Side-chain changes in a minibinder against a Bacteroidota thiol-disulfide isomerase

The surface that the binder covers on this thiol-disulfide isomerase from Bacteroidota consists largely of loops, which present aromatic rings, prolines and exposed backbone beside an acidic stretch of helix. The binder is a 71-residue minibinder that meets it with two helices. All structures and effects on binding described here are computed predictions, not measurements.

Target sequence: MKLLFLFILAGSNLLFADWHPDFESARKLAKENGKYILLNFSGSDWCAPCIKLRQEVFDSKDFEQLAHNSLELYDADFPRKKKNQLSKELQESNDALAEKYNPLGKFPYTVILTADGKVVKAWEGYPDNNSALFIDQLKSVCDVKRP

Starting binder sequence: QEETEAKIAFLEALRRRLKRALRELENSEDPNEQEMEYLRIMLDFAEWRLERERRRLRRERRRRRRRRRHQ

The two are predicted to dock like this:
Amino acid sequence: MKLLFLFILAGSNLLFADWHPDFESARKLAKENGKYILLNFSGSDWCAPCIKLRQEVFDSKDFEQLAHNSLELYDADFPRKKKNQLSKELQESNDALAEKYNPLGKFPYTVILTADGKVVKAWEGYPDNNSALFIDQLKSVCDVKRP
Amino acid sequence: QEETEAKIAFLEALRRRLKRALRELENSEDPNEQEMEYLRIMLDFAEWRLERERRRLRRERRRRRRRRRHQ
């Protein structure tokens, strides 16, 4: 029992959910594995509802399980503090994603995409501040067995 | 430069639309505080983007002027 639990804990300690370091990595793996992409738009150091959504949904075990099975994850972050500045390349990539998928600048804004970049569903804000509801809605989208 | 100017025009129009939407919601019979806060977040971000694009445009115009002097 100890070796099995140690391997599970070690795997969990690496990452809760596997957020890709850039959008192209998420897109390529989604295409290879026939998965959707979850693209989130966040302001990690200024957007209170974005932080709440992260803590209550994206950092939860239920979301980790769903994502592991069904999604490739990318967080398009727009930090404001100097210590949190992204590389110029990542900031330009996130700007381009916002121009394409979030032109009105909604935060938080969560989008499910096909690997080809077609929008399947989007969520504005954190619906009713209800993590169970949000996860159920994500599951409903992911249960459509078509990438 | 032309692309940057187009982004500025878009963001200025978005800012006006968001300010109007906030005023309409504030004047409604039962204003939803969460929706108003969501619109304030959108407006704040639009203003932040607008400041960045205006700084970018100023840099592009300075570079163009420097190139003309050296030619």
């Amino acid at each position: 029992m100890k070796l099995l639990f140690l391997f599970i804990l070690a795997g969990s300690n690496l990452l809760f959910a596997d957020w890709h370091p850039d959008f192209e990595s998420a897109r390529k793996l989604a295409k290879e594995n026939g998965k959707y992409i979850l693209l989130n738009f966040s302001g990690s150091d200024w957007c209170a509802p974005c932080i709440k959504l992260r803590q209550e949904v994206f950092d939860s075990k239920d979301f980790e399980q769903l994502a592991h099975n069904s999604l490739e994850l990318y967080d398009a972050d727009f930090p404001r503090k100097k210590k949190n500045q992204l590389s110029k390349e990542l900031q330009e990539s996130n700007d381009a994603l916002a121009e394409k998928y979030n032109p009105l600048g909604k935060f938080p804004y969560t989008v499910i995409l096909t690997a080809d970049g077609k929008v399947v569903k989007a969520w504005e804000g954190y619906p009713d501040n209800n993590s169970a509801l949000f996860i159920d809605q994500l599951k409903s989208v992911c249960d459509v067995k078509r990438p | 430069q032309e692309e940057t100017e187009a982004k500025i025009a878009f963001l200025e129009a978005l800012r006006r639309r968001l300010k109007r939407a906030l005023r309409e919601l504030e004047n409604s019979e039962d204003p939803n505080e969460q929706e108003m806060e969501y619109l304030r977040i959108m407006l704040d971000f639009a203003e932040w983007r607008l400041e960045r694009e205006r700084r970018r445009l100023r840099r592009e115009r300075r570079r163009r002027r420097r190139r003309r002097r050296h030619q």

Each mutant is made from, and compared with, the baseline, meaning the most favorable design up to that point.

1. K7D replaces a lysine in binder helix 1 that forms a salt bridge with target E99. Predicted binding is greatly reduced. No reliable binding pose emerges, plausibly because aspartate turns attraction to the acidic helix into repulsion.

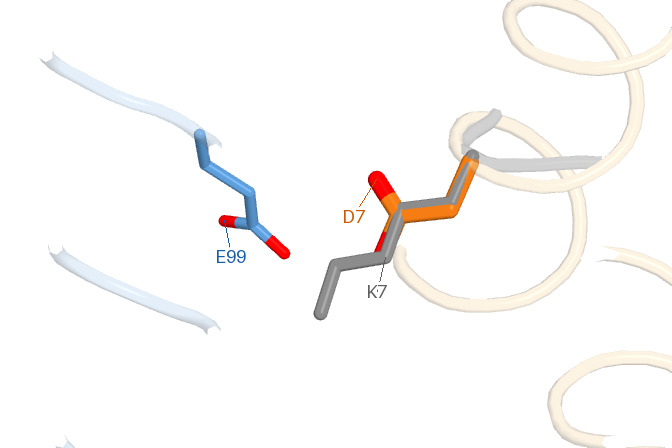
K7D near target E99, with the mutant superimposed on the baseline pose; close-ups show the old side chain in gray, the new one in orange and target residues in blue. The close-ups each come from a single predicted structure, whose polar contacts are dashed; the discussion ignores those that don't recur across predictions.

2. R49I and R52N remove two arginines from binder helix 2: R49 hydrogen-bonds to the backbone of target P103, and R52 pairs with target D95. The modelled interface deteriorates. The binder sits differently, and neither new residue keeps a consistent contact. Losing these polar links probably matters, although their separate contributions are unresolved.

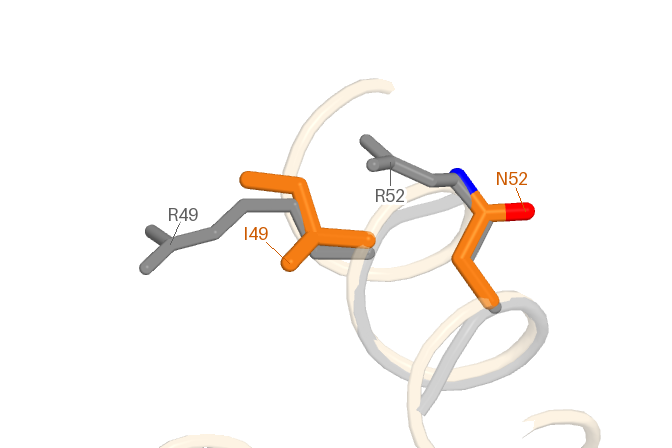
R49I and R52N, with the baseline binder superimposed on the new pose and no target residue near enough to draw.

3. F45L alters a helix 2 phenylalanine that nestles among target W46, F78, G105 and F107. The change is predicted to weaken binding severely. The binder can no longer be placed with confidence, suggesting that a smaller, branched side chain cannot stand in for a flat ring in this aromatic pocket.

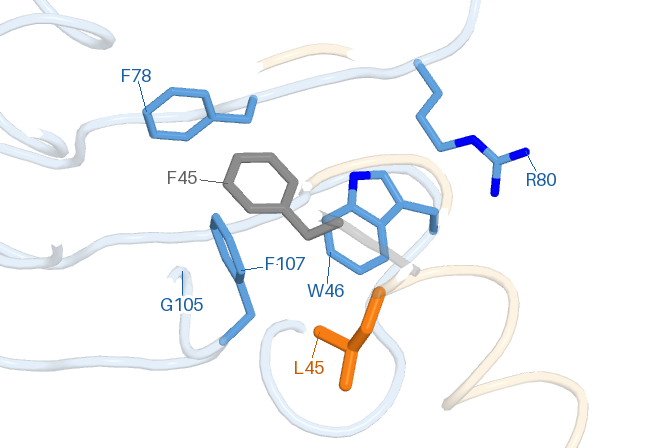
F45L with target W46, F78, R80, G105 and F107.

4. D44W and W48K change two helix 2 residues that engage target R80, D44 through a salt bridge and W48 through packing. This mutant is predicted to bind far more weakly. It has no dependable pose. Removing an acid while adding a positive charge near R80 is a likely cause, but either change could dominate.

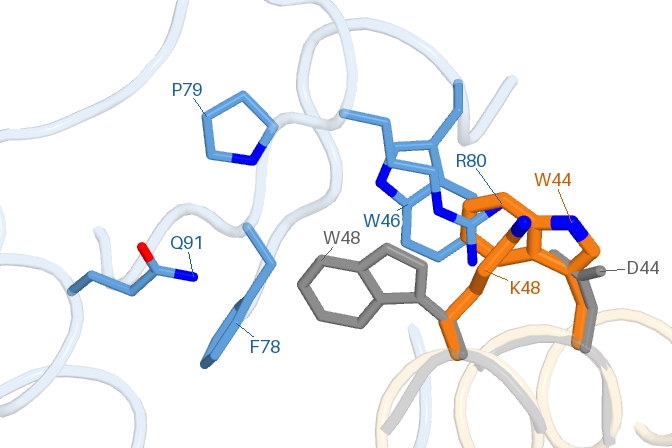
D44W and W48K superimposed on the baseline pose, with target W46, F78, P79, R80 and Q91.

5. L14P puts proline into helix 1, where leucine rests against target L104. Predicted binding is essentially unchanged, and the baseline is retained. Proline still touches L104, but the pose shifts: binder K7 trades target E99 for D95, Y38 gains a hydrogen bond to the target F107 backbone, and I41 and M42 lose some packing. Proline usually strains a helix, yet here gains and losses may cancel.

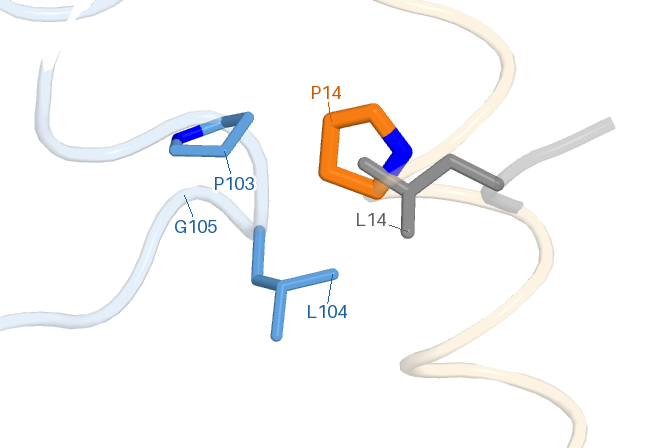
L14P with target P103, L104 and G105.

6. F45M substitutes methionine for the binder ring that contacts target W46, F78, G105 and F107. The modelled interface deteriorates sharply. As with leucine, no pose is well defined, so hydrophobicity alone appears insufficient at this position.

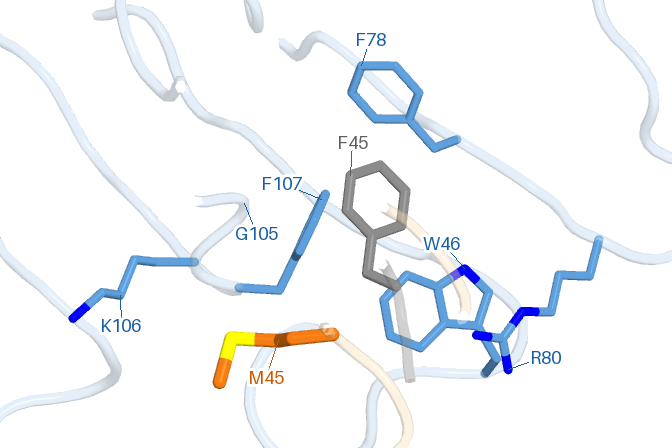
F45M with target W46, F78, R80, G105, K106 and F107.

7. D44Y and F45L replace the binder's salt-bridge partner for target R80 and its ring in the aromatic pocket. Together they are predicted to diminish binding greatly. The binder's placement is again uncertain. Because F45L alone has a similar outcome, little can be learned about the tyrosine except that it offers no rescue.

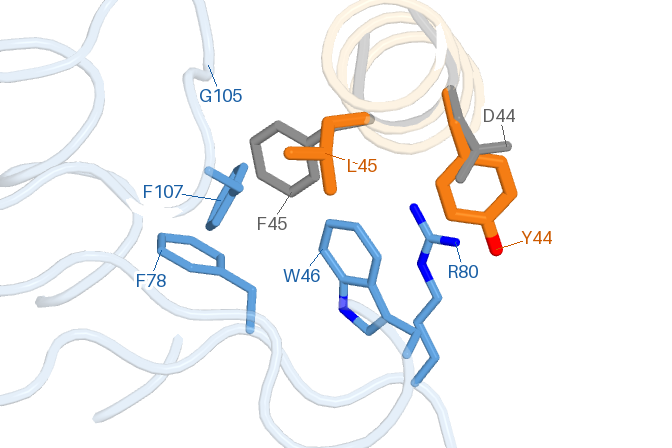
D44Y and F45L superimposed on the baseline pose, with target W46, F78, R80, G105 and F107.

8. K7M exchanges the lysine paired with target E99 for an uncharged side chain of similar length. Predicted binding is much reduced. Methionine lies against target D95 and E99 in a shifted pose, which brings binder E3 near the like-charged target E92 and costs binder L14 and M42 their packing on target L104. Taken with K7D, this suggests that position 7 needs its positive charge.

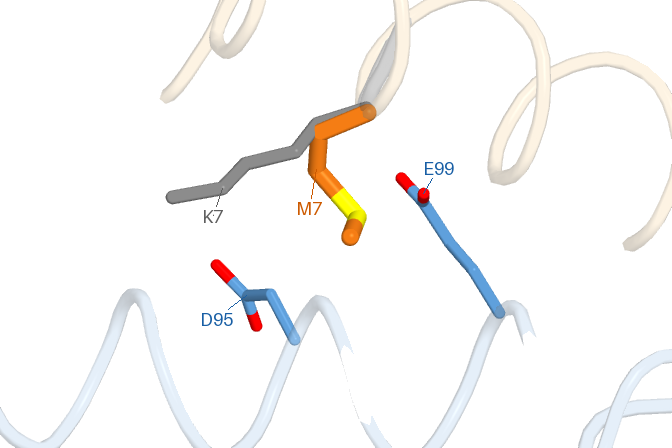
K7M with target D95 and E99, the baseline binder superimposed on the new pose.

9. Y38E changes a helix 2 tyrosine that lies against target K106 and G125. The mutant is predicted to bind more weakly. Glutamate finds no lasting partner despite the nearby lysine; binder I41 also loses target P49, and binder E53 approaches the acidic target D95. The ring's broad surface seems more useful here than a negative charge.

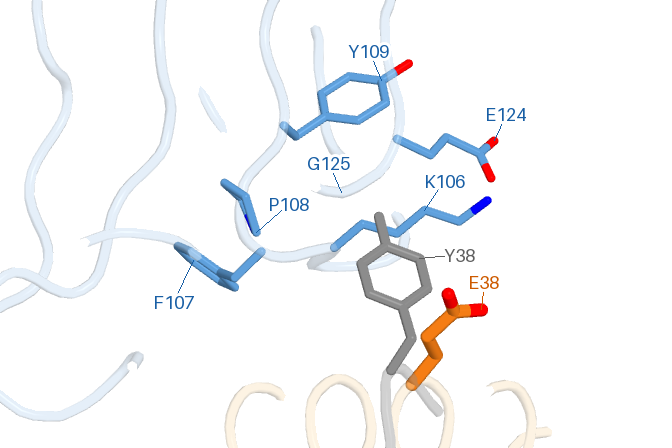
Y38E with target K106, F107, P108, Y109, E124 and G125.

10. M42Q replaces a helix 2 methionine in contact with target L104 and K106. The change is predicted to boost binding substantially, and this mutant becomes the baseline. Glutamine keeps the packing against K106 and hydrogen-bonds to the backbone of L104. Its amide probably satisfies an exposed polar group on the loop while retaining much of methionine's reach.

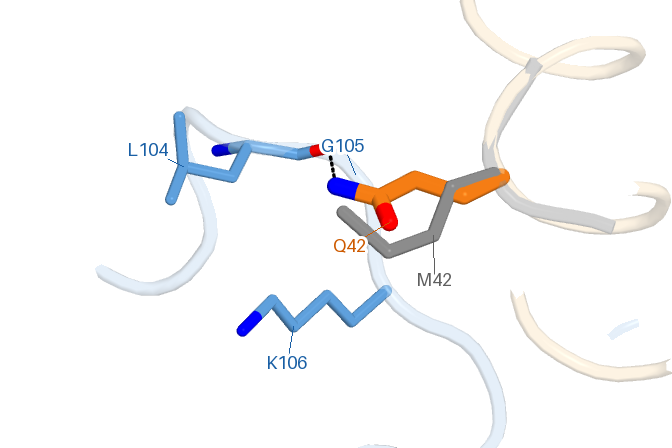
M42Q with target L104, G105 and K106.

11. F45Y and W48M are made on the new baseline, where binder F45 touches target F78, G105 and F107, and W48 touches F78. Predicted binding is improved, and both changes are carried forward. Y45 preserves the ring's contacts, while M48 settles against target W46 and R80. Binder I41, D44 and R49 gain packing on target C47, W46 and D95, respectively, although R49 loses its hydrogen bond to P103. Helix 2 may fit more closely overall, but neither change can be credited alone.

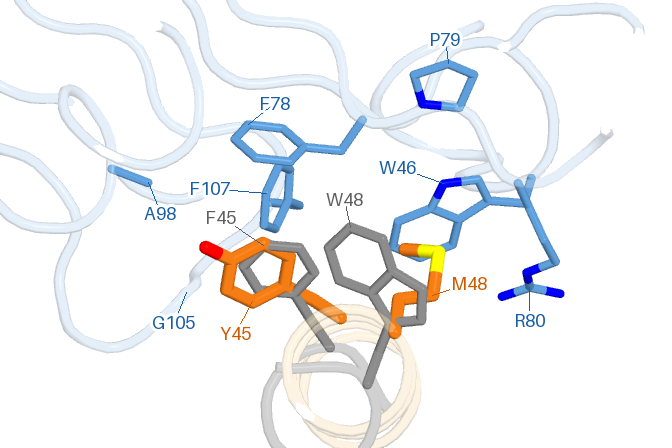
F45Y and W48M with target W46, F78, P79, R80, A98, G105 and F107.

12. F10Y and I41A alter a helix 1 ring that rests on target P103 and a helix 2 isoleucine that contacts target W46, C47, P49 and F107. The pair is predicted to weaken binding and is not kept. Y10 hydrogen-bonds to the P103 backbone and binder E37 gains contact with P49, but A41 only grazes W46, C47 and F107. Lost hydrophobic bulk at position 41 is a plausible explanation, though that change is not tested separately.

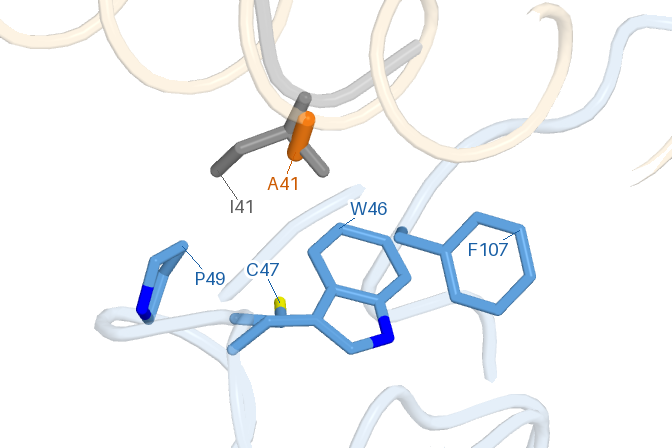
I41A with target W46, C47, P49 and F107.

13. F10I places isoleucine where the binder's phenylalanine meets target P103. The modelled interface is about as favorable as before, so the baseline stands. Isoleucine makes no persistent contact, implying that the ring's packing on P103 contributes little.

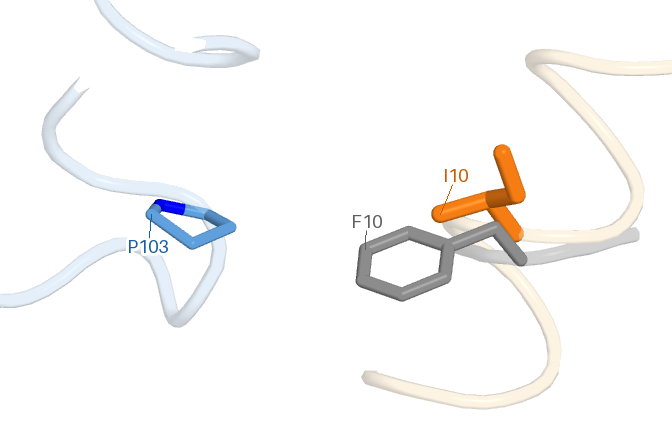
F10I with target P103.

14. R17Y and Y45Q replace a helix 1 arginine that brushes target L104 and the tyrosine seated against target F78, G105 and F107. Predicted binding is drastically reduced. No trustworthy pose remains. Loss of the ring would fit the leucine and methionine results at position 45, although a contribution from R17Y cannot be excluded.

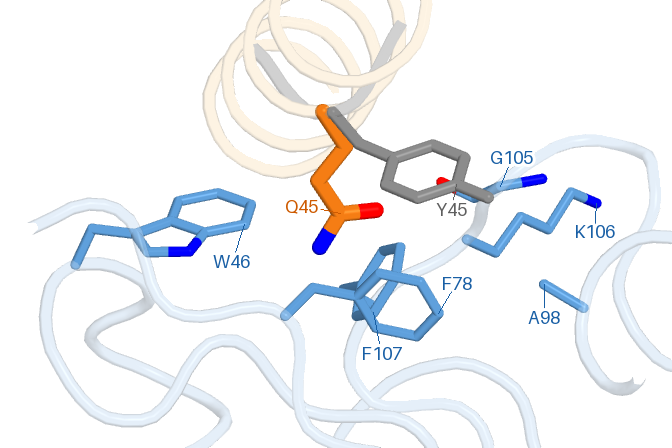
Y45Q superimposed on the baseline pose, with target W46, F78, A98, G105, K106 and F107.

15. E37L changes a helix 2 glutamate in marginal contact with target A48 and P49. There is no appreciable difference in predicted binding, and the change is not adopted. Leucine only skims P49, probably lying too near the rim to bury much surface.

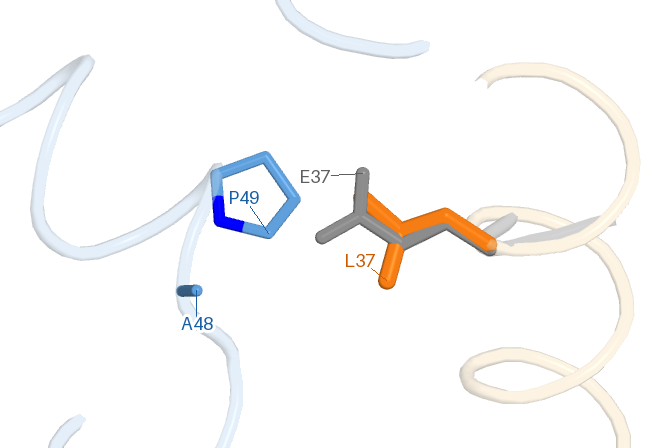
E37L with target A48 and P49.

16. E5I replaces a helix 1 glutamate that has no regular partner on the target. Predicted binding holds about level, leaving the baseline in place. Isoleucine likewise stays out of contact, consistent with a position outside the interface.

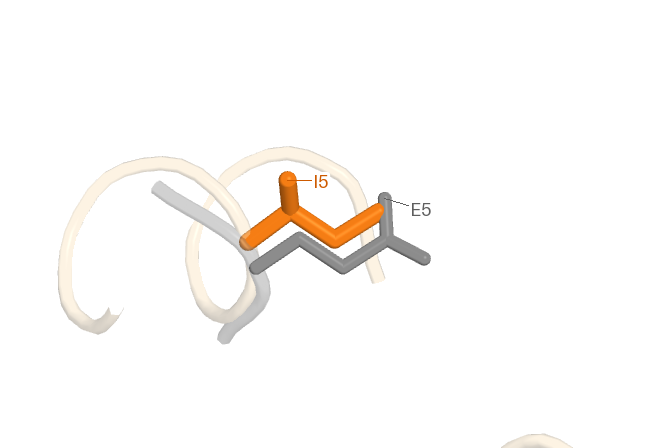
E5I, with no target residue near enough to draw.

17. R66T alters an arginine near the end of helix 2 that makes no sustained target contact. The mutant is predicted to bind about as tightly as the baseline and is set aside. Threonine does not engage the target either, so this charge appears dispensable.

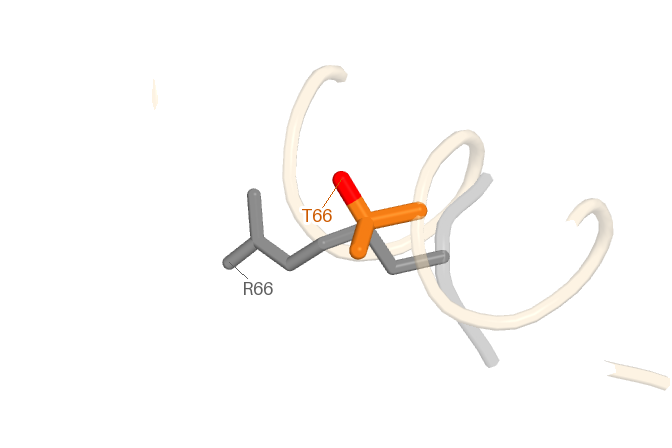
R66T, with no target residue within drawing range.

18. N32D introduces a negative charge into the binder's connecting loop, where asparagine has no stable contact with the target. The modelled interface neither improves nor deteriorates noticeably, and the baseline is kept. Aspartate also lacks a partner, presumably being too remote for its charge to matter.

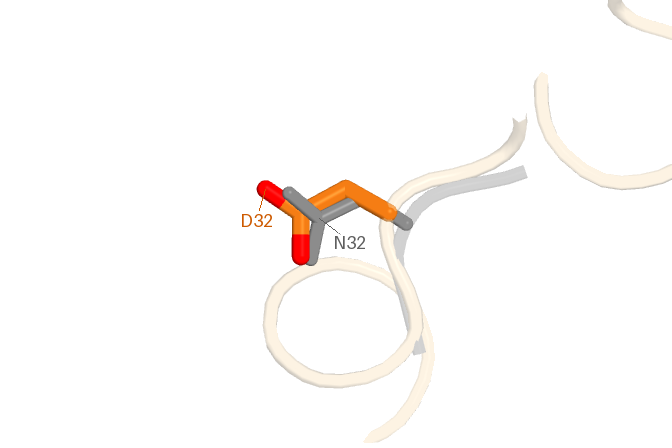
N32D, with no target residue close enough to appear.

The best design overall is mutant 11, which carries M42Q, F45Y and W48M. It has a confidently modelled interface and is predicted to bind far more tightly than the starting design.

Final binder sequence: QEETEAKIAFLEALRRRLKRALRELENSEDPNEQEMEYLRIQLDYAEMRLERERRRLRRERRRRRRRRRHQ

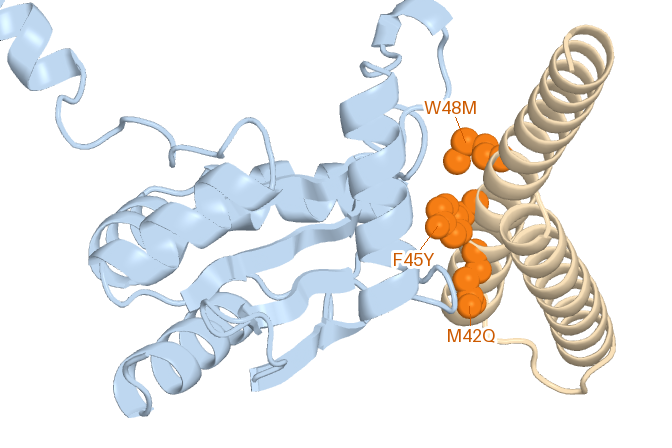
The whole final complex, with the target in pale blue, the binder in pale orange and side chains that differ from the start as orange spheres.

The predictions favor a binder whose second helix carries most of the interface, centered on an aromatic ring at position 45 against target F78, G105 and F107. Phenylalanine and tyrosine both serve, whereas every mutant with a nonaromatic residue there lacks a reliable pose. At position 42 they favor glutamine, which bonds to the target L104 backbone and gives the clearest gain from a single change. Tyrosine is preferred to glutamate at position 38. Evidence from paired changes is less direct, but supports a bulky hydrophobic residue at 41, with aspartate at 44 and methionine at 48 beside target W46 and R80.

Along the target's acidic helix, the predictions favor positive charge: lysine at binder position 7 for E99 and, judged as a pair, arginines at 49 and 52, which both form salt bridges with target D95 in the final model. Binder positions 5, 10, 14, 32, 37 and 66 each tolerate the single change tried, without benefit. The changes to avoid are removing the ring at 45, neutralizing or reversing the charge at 7, placing an acid at 38 and, more tentatively, shrinking 41 or making the surface opposite target R80 more positive.